The binder covers a mostly helical patch on phosphoglycolate phosphatase from Rhodobacterales, where tyrosines and small nonpolar residues lie beside charged side chains. All structures and outcomes described here are computed predictions, plausible but untested by experiment.

Target sequence: MKVRAVLFDCDGVLVDSESQGFALMQEELAAYGLPLSLEALETSFVGGTIEDVATRARDRGARLPEDWVEQFYAKLYQRLGEGTDLIPGIADLLDRLDAAGIVYGVGSNGRTAKMEVTLGQHPDIRARFEGRMFSGQELGCPKPDPGLYLHVARALKTDPAQCVVIEDSPTGARGAQAAGIRCLGYAPHGTHAALEAAGATLFTDMAQVPGLIGLD

Starting minibinder, 68 residues: MKKLLKAIYEFLKKRGVKVPSPSDSFEDLVDAVSKLSDKEFFKFIVKNAPVDEKFFDEFLREARRKRR

Structure prediction before any mutation:
């Protein structure tokens, strides 16, 4: 089937917001008595809410104030707004998609406000997604519910069979699989067994995407 | 809701934006925010998004609608 649309995850696929979040978390937990490496943080706290982090960190000895979660969100938005890089190769990939007449949109489990803070600081990129950015939270169908990516496909007026999802998380890949949409899994460090087990075909570099969707 | 409306009012007031009194009209605050420059609108989101997520997201949808 010829690919006519690409459905992007946002965090970890378009923007490197996760590095900023884990860096802040490391700093905060260390300041409150639980110094951990970034690797340990990612292993211990990936996939959880900040509320879950607070609970687990307190259980492990962190002395977090009662209002730490609120403080953390305010600091997170401030830090993200100060600078959140695009994932390498995204701008070139979008140029290739535009040249090929392939449409694209975003399906995120994050808030629209978060996408505006992270993606919105890259105005040339943000403009390409105008009217094509959707939040699973706001739609009531967060990943792994298939509804989010099906909604994006519908907004792009493209049959799911002609869409490809680009994800970096097993939860998102399961959402794509449940929607019947082919999933490419961004794994820049080479392997990601959980992402592959969730149905994604792994790749390490956004420059590979045109070849994977039959452009070159 | 009232906490966020106060925060939004103070954001606009600090930047010299005229806001009708009383300071707690959802519609008037949406209208004022919708007229911000792109740079000030970005700063608005950064500052106010964590205050009251559910209500802020509703406010943001209305403000974005008016900017288009």
């Amino acid at each position: 089937m010829k690919v006519r649309a690409v459905l992007f995850d946002c965090d970890g696929v378009l923007v490197d917001s996760e590095s900023q979040g884990f860096a802040l978390m490391q700093e905060e937990l260390a300041a409150y008595g639980l110094p951990l490496s970034l690797e340990a943080l990612e292993t211990s706290f990936v996939g959880g809410t900040i509320e879950d982090v607070a609970t687990r960190a307190r259980d492990r000895g962190a002395r977090l104030p009662e209002d730490w979660v609120e403080q953390f969100y305010a600091k997170l938005y401030q830090r993200l707004g100060e600078g959140t890089d695009l994932i390498p190769g995204i701008a070139d990939l979008l140029d290739r998609l535009d040249a090929a007449g392939i449409v694209y949109g975003v399906g995120s489990n994050g808030r629209t406000a978060k996408m505006e803070v992270t993606l919105g600081q890259h105005p040339d990129i943000r403009a390409r997604f105008e009217g094509r950015m959707f939040s699973g939270q706001e739609l009531g169908c967060p990943k792994p519910d298939p509804g989010l990516y099906l909604h994006v496909a519908r907004a792009l007026k493209t049959d799911p069979a002609q869409c490809v999802v680009i994800e970096d998380s097993p939860t998102g890949a399961r959402g794509a699989q449940a929607a019947g949409i082919r999933c490419l899994g961004y794994a820049p460090h080479g392997t990601h067994a959980a992402l592959e087990a969730a149905g994604a075909t792994l790749f390490t570099d956004m420059a590979q995407v045109p070849g994977l969707i039959g452009l070159d | 809701m009232k906490k966020l409306l106060k925060a939004i009012y103070e954001f606009l007031k600090k930047r010299g934006v005229k806001v009708p009194s009383p300071s707690d009209s959802f519609e008037d605050l949406v209208d004022a925010v919708s007229k911000l420059s792109d740079k000030e609108f970005f700063k608005f989101i950064v500052k106010n998004a964590p205050v009251d997520e559910k209500f802020f997201d509703e406010f943001l949808r209305e403000a974005r609608r008016k900017r288009r």

The binder's third helix lies across target Y73, Y77, A113, V117 and G120, while its fourth meets target R111, E116, E130 and E138. Each design adds substitutions to the incumbent, the best binder so far.

## Design 1

Binder K14, in helix 1, has no steady target contact, while F42 rests against target G81, V117, G120 and Q121. What does K14E+F42V do?

Prediction: The pair is expected to improve binding and is carried forward. V42 touches only target G120, but binder L60 and R64 gain contact with target T112. A smaller side chain may let the helices settle differently, though neither substitution is tested alone.

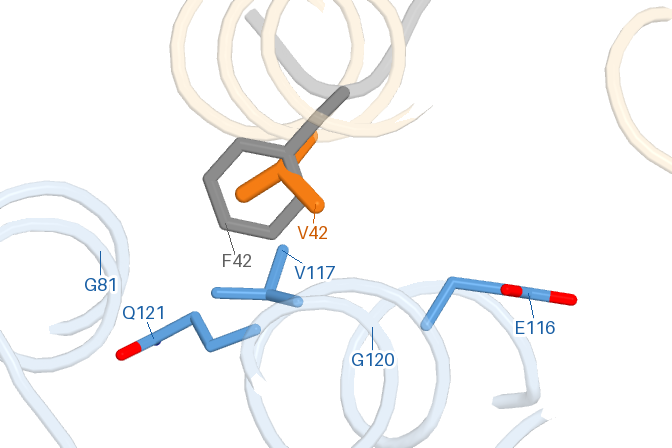
F42V, with the old side chain gray, the new one orange, and target residues including G81, V117, G120 and Q121 blue. Only one of the repeated predictions is pictured each time, with dashes for its possible hydrogen bonds; only those that persist from model to model count as bonds in the text.

## Design 2

Binder V42 touches target G120; A49 lies against target Y77 and hydrogen-bonds through its backbone to R111. How does V42M+A49D fare?

Prediction: It is predicted to be severely damaging, and no reliable binding arrangement emerges. Burying a charge against tyrosine may be costly, as may lengthening residue 42.

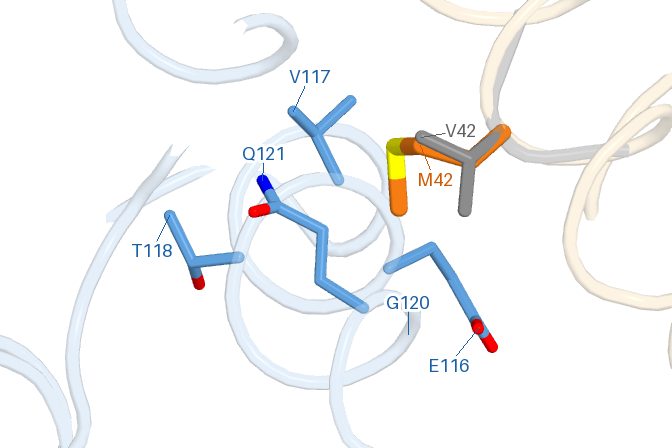
V42M, laid onto the incumbent's pose, near target V117, G120 and Q121.

## Design 3

Binder V46 contacts target Q78 and V117, and binder E53 forms a salt bridge with target R111. What follows from V46A+E53Q?

Prediction: The model finds this advantageous, making it the incumbent. A46 keeps target V117, Q53 touches target R111 without the salt bridge, and binder V42 gains target Q121. Less bulk may let helix 3 sit closer.

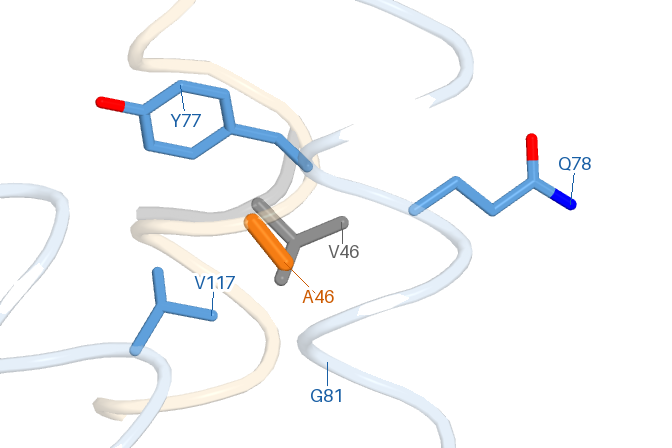
V46A beside target Y77, Q78 and V117.

## Design 4

Binder D38 grazes target P123, and binder F56 rests on target A113. Does D38H+F56W help or hurt?

Prediction: Binding is predicted to be greatly impaired, with the binder's placement uncertain. Tryptophan may be too large for the space over target A113, although histidine could contribute.

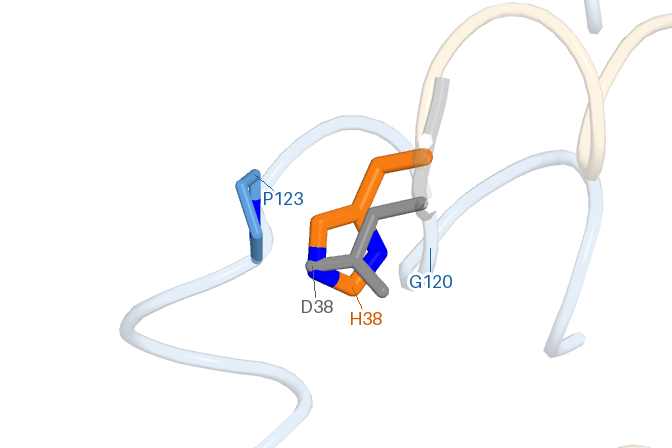
D38H near target G120 and P123.

## Design 5

Binder F41 brushes target E116, while D57 pairs with target R111 close to the like-charged E138. What is the effect of F41H+D57A?

Prediction: Heavy damage to binding is expected, and no dependable complex forms in the model. Losing the salt bridge may outweigh any relief from repulsion, and F41 may support the binder's own fold.

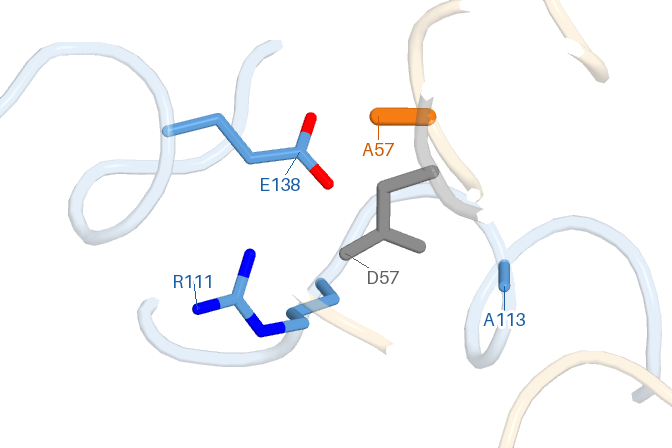
D57A with target R111, A113 and E138.

## Design 6

Binder D38 only skims target P123, whereas P50 sits against target Y73, A74 and Y77. How does D38A+P50M compare with the incumbent?

Prediction: It is predicted to improve binding, and both substitutions are kept. A38 settles against target P123 and M50 retains proline's partners, though binder A46 loses target V117. Alanine may suit the nonpolar proline ring better than aspartate, and flexible methionine may mold to the tyrosines.

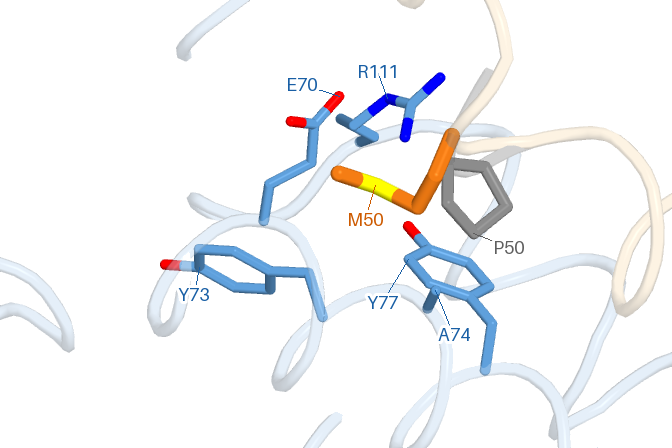
P50M against target Y73, A74 and Y77.

## Design 7

In helix 4, binder D57 forms a salt bridge to target R111, and L60 contacts target T112 and A113. What happens with D57E+L60P?

Prediction: The pair is computed to be highly damaging, leaving no trustworthy pose. Proline probably disrupts the helix, which obscures any effect of the longer acid.

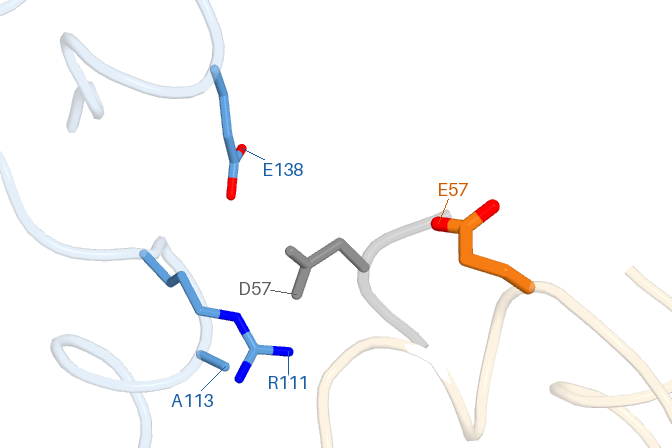
D57E, superimposed on the incumbent's pose, near target R111 and E138.

## Design 8

Binder M50 covers target Y73, A74 and Y77, and binder F56 meets target A113. What does M50R+F56L bring?

Prediction: Modelled binding is sharply impaired, and the binder cannot be placed with confidence. Arginine's charge near target R111 may be unwelcome, or leucine may underfill the space phenylalanine leaves.

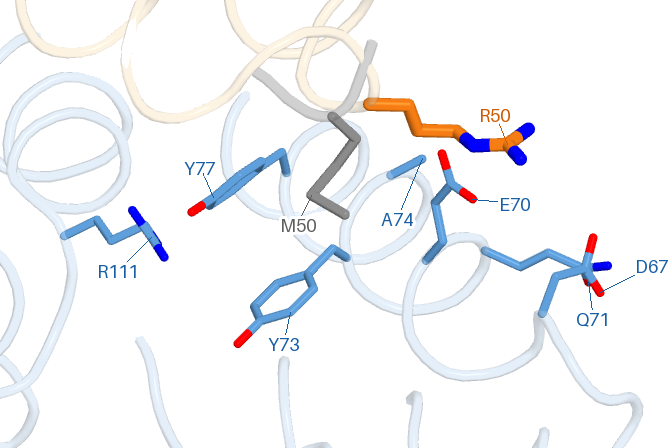
M50R among target Y73, A74, Y77 and R111.

## Design 9

Binder A38 touches target P123, and M50 lies on the target's tyrosine patch. How does A38W+M50Q turn out?

Prediction: It is predicted to be tolerated, with little change, so the incumbent stays. W38 spreads over target G120, P123 and R126; Q50 loses target Y77 but hydrogen-bonds to R111. Gains and losses may cancel.

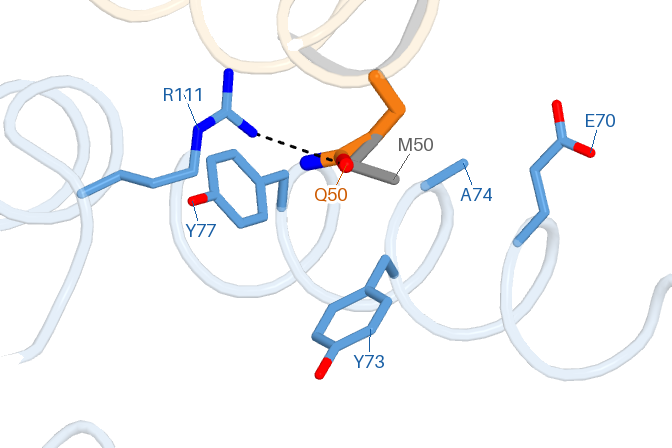
M50Q beside target Y73, Y77 and R111.

## Design 10

Binder K47 scarcely reaches target Q78, while A49 contacts target Y77 and R111. What comes of K47Y+A49Y?

Prediction: The substitutions are expected to impair binding greatly. Y47 touches target Q78 and hydrogen-bonds to E82, and Y49 adds target A113. However, binder Q53 loses its packing against target R111, and binder L60 and R64 lose target T112. The added bulk may displace helix 4.

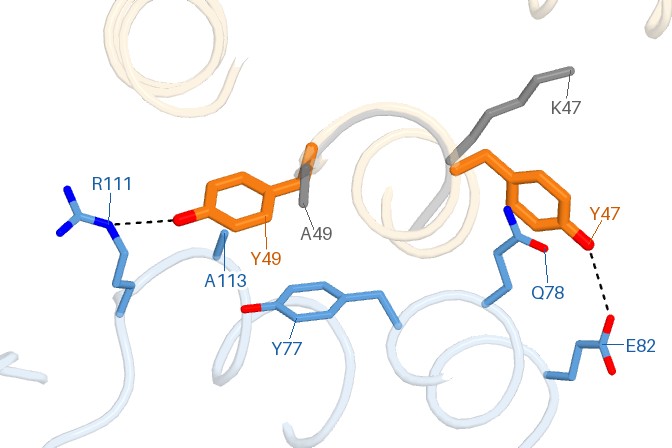
K47Y+A49Y with target Y77, Q78, E82, R111 and A113.

## Design 11

Binder D28, in helix 2, makes no lasting target contact; Q53 lies against target R111 with a backbone hydrogen bond. What does D28S+Q53K do?

Prediction: Computed binding is about unchanged, and neither substitution is kept. S28 stays off the interface, and K53 touches target R111 without the hydrogen bond. Charge at position 53 may matter little.

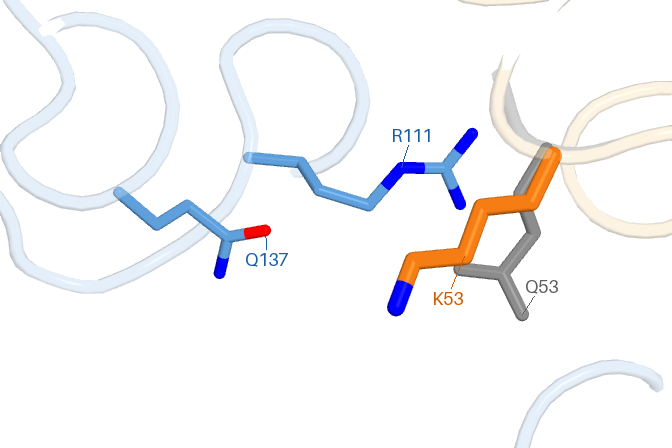
Q53K near target R111 and Q137.

## Design 12

Binder A46 has a backbone hydrogen bond to target Q78, and D57 pairs with target R111. How does A46I+D57E fare?

Prediction: Severe damage to binding is predicted, with no convincing placement. Isoleucine may crowd helix 3, consistent with the earlier gain when alanine replaces valine, or glutamate may misalign the salt bridge.

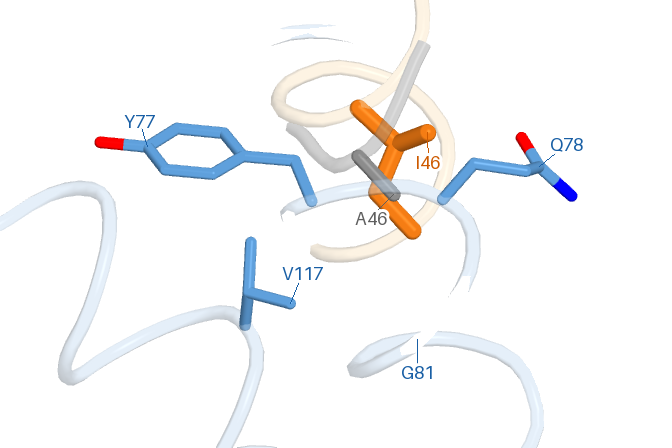
A46I facing target Y77, Q78, G81 and V117.

## Design 13

Binder A38 meets target P123, and V42 now nestles against target V117, G120 and Q121. What follows from A38F+V42Q?

Prediction: This is predicted to be very damaging. F38 contacts target G120, Q121 and P123, while Q42 trades valine's packing for a hydrogen bond to the backbone of target V117. Since design 9 accommodates tryptophan at 38, the polar glutamine is the likelier cause.

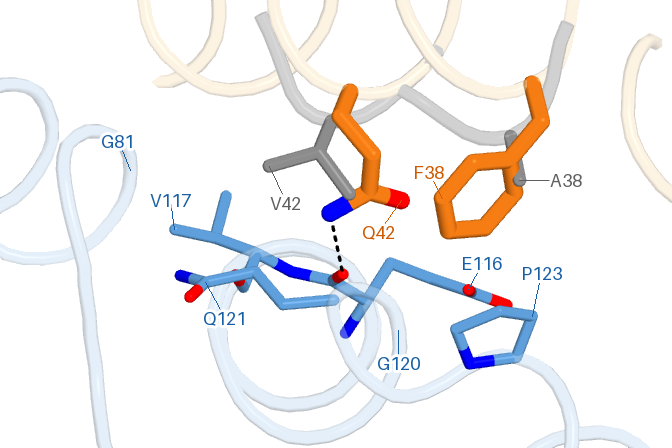
A38F+V42Q with target V117, G120, Q121 and P123.

## Design 14

Binder V42 contacts target V117, G120 and Q121; R64 touches target T112 and forms a salt bridge with E116. Does V42L+R64V help or hurt?

Prediction: It is expected to impair binding strongly. L42 keeps valine's partners, V64 merely touches target E116, and binder D57 now presses against target E138. The lost salt bridge and the meeting of like charges may both contribute.

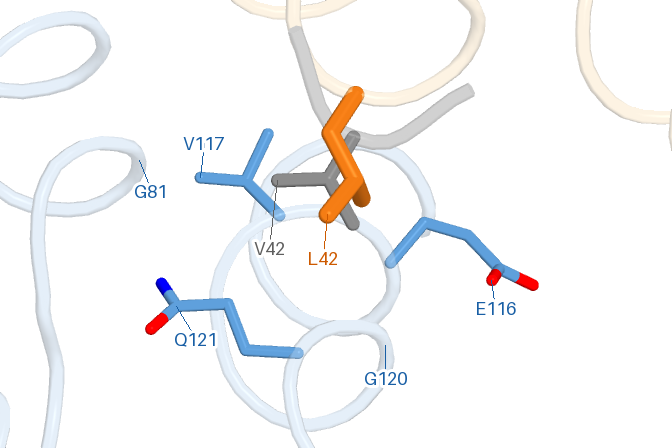
V42L against target V117, G120 and Q121.

## Design 15

Binder V42 again starts on target V117, G120 and Q121, with R64 paired to target E116 near the like-charged R126. What about V42I+R64Y?

Prediction: The model finds it highly damaging. I42 loses target V117, while Y64 packs and hydrogen-bonds with target R126 and E130. Binder I45 loses target E116, and binder L60 loses target T112, suggesting that the new bonds come at the expense of central packing.

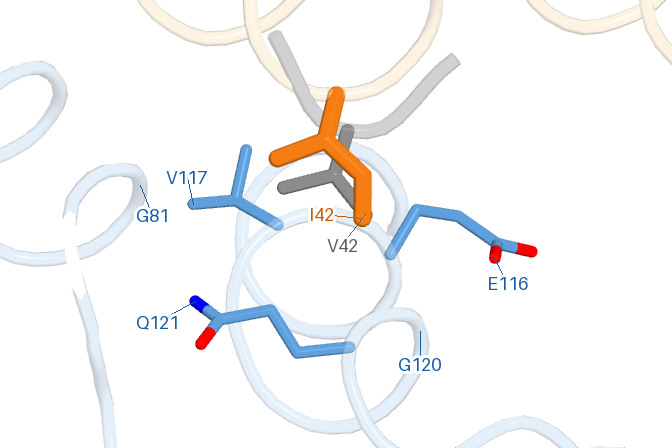
V42I beside target V117, G120 and Q121.

## Design 16

Binder F41 and R61 make only glancing contact with target E116 and E138, respectively. What is the effect of F41N+R61H?

Prediction: It is predicted to impair binding, so the incumbent stands. Neither new residue holds a steady target contact, although binder V42 gains target G81. These small contact changes do not explain the result.

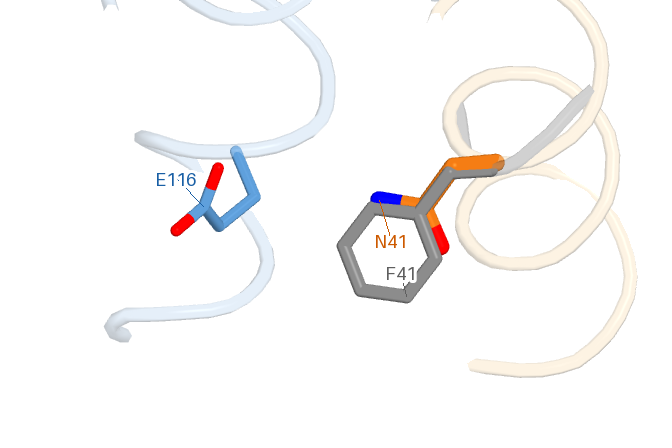
F41N near target E116.

## What the predictions favor

The best overall is design 6, which carries K14E+D38A+F42V+V46A+P50M+E53Q. It is predicted to bind far better than the start, through a confidently modelled interface.

Final sequence: MKKLLKAIYEFLKERGVKVPSPSDSFEDLVDAVSKLSAKEFVKFIAKNAMVDQKFFDEFLREARRKRR

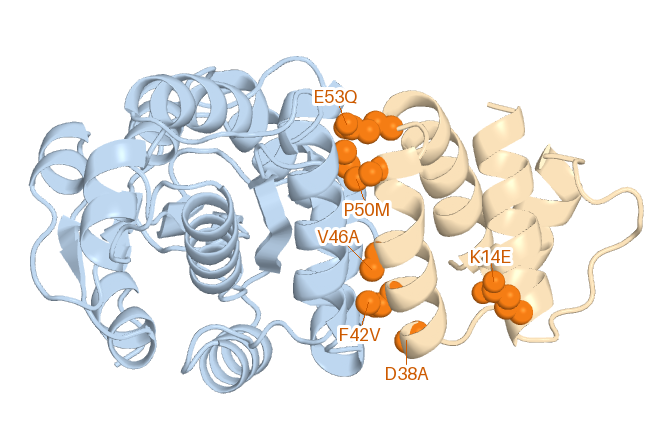
The final complex, with the target pale blue, the binder pale orange and side chains that differ from the start as orange spheres.

Because substitutions come in pairs, preferences at single positions are inferences. On binder helix 3, the predictions favor compact nonpolar residues where the target lies close: valine at 42 against target V117, G120 and Q121, and alanine at 46 and 49 beside target Q78 and Y77. Binder I45 covers target A113, E116 and V117, methionine at 50 suits the target's tyrosines, and alanine suffices at 38.

On binder helix 4, they favor hydrophobic F56 and L60 over target A113, flanked by salt bridges from binder D57 to target R111 and from binder R64 to target E116. Position 53 accepts glutamine or lysine.

The predictions argue against enlarging binder residues 42, 46 or 49, placing charge at 49 or 50, putting proline within helix 4, or replacing F41, F56, D57 or R64. They favor keeping both helices seated together over adding hydrogen bonds at the rim.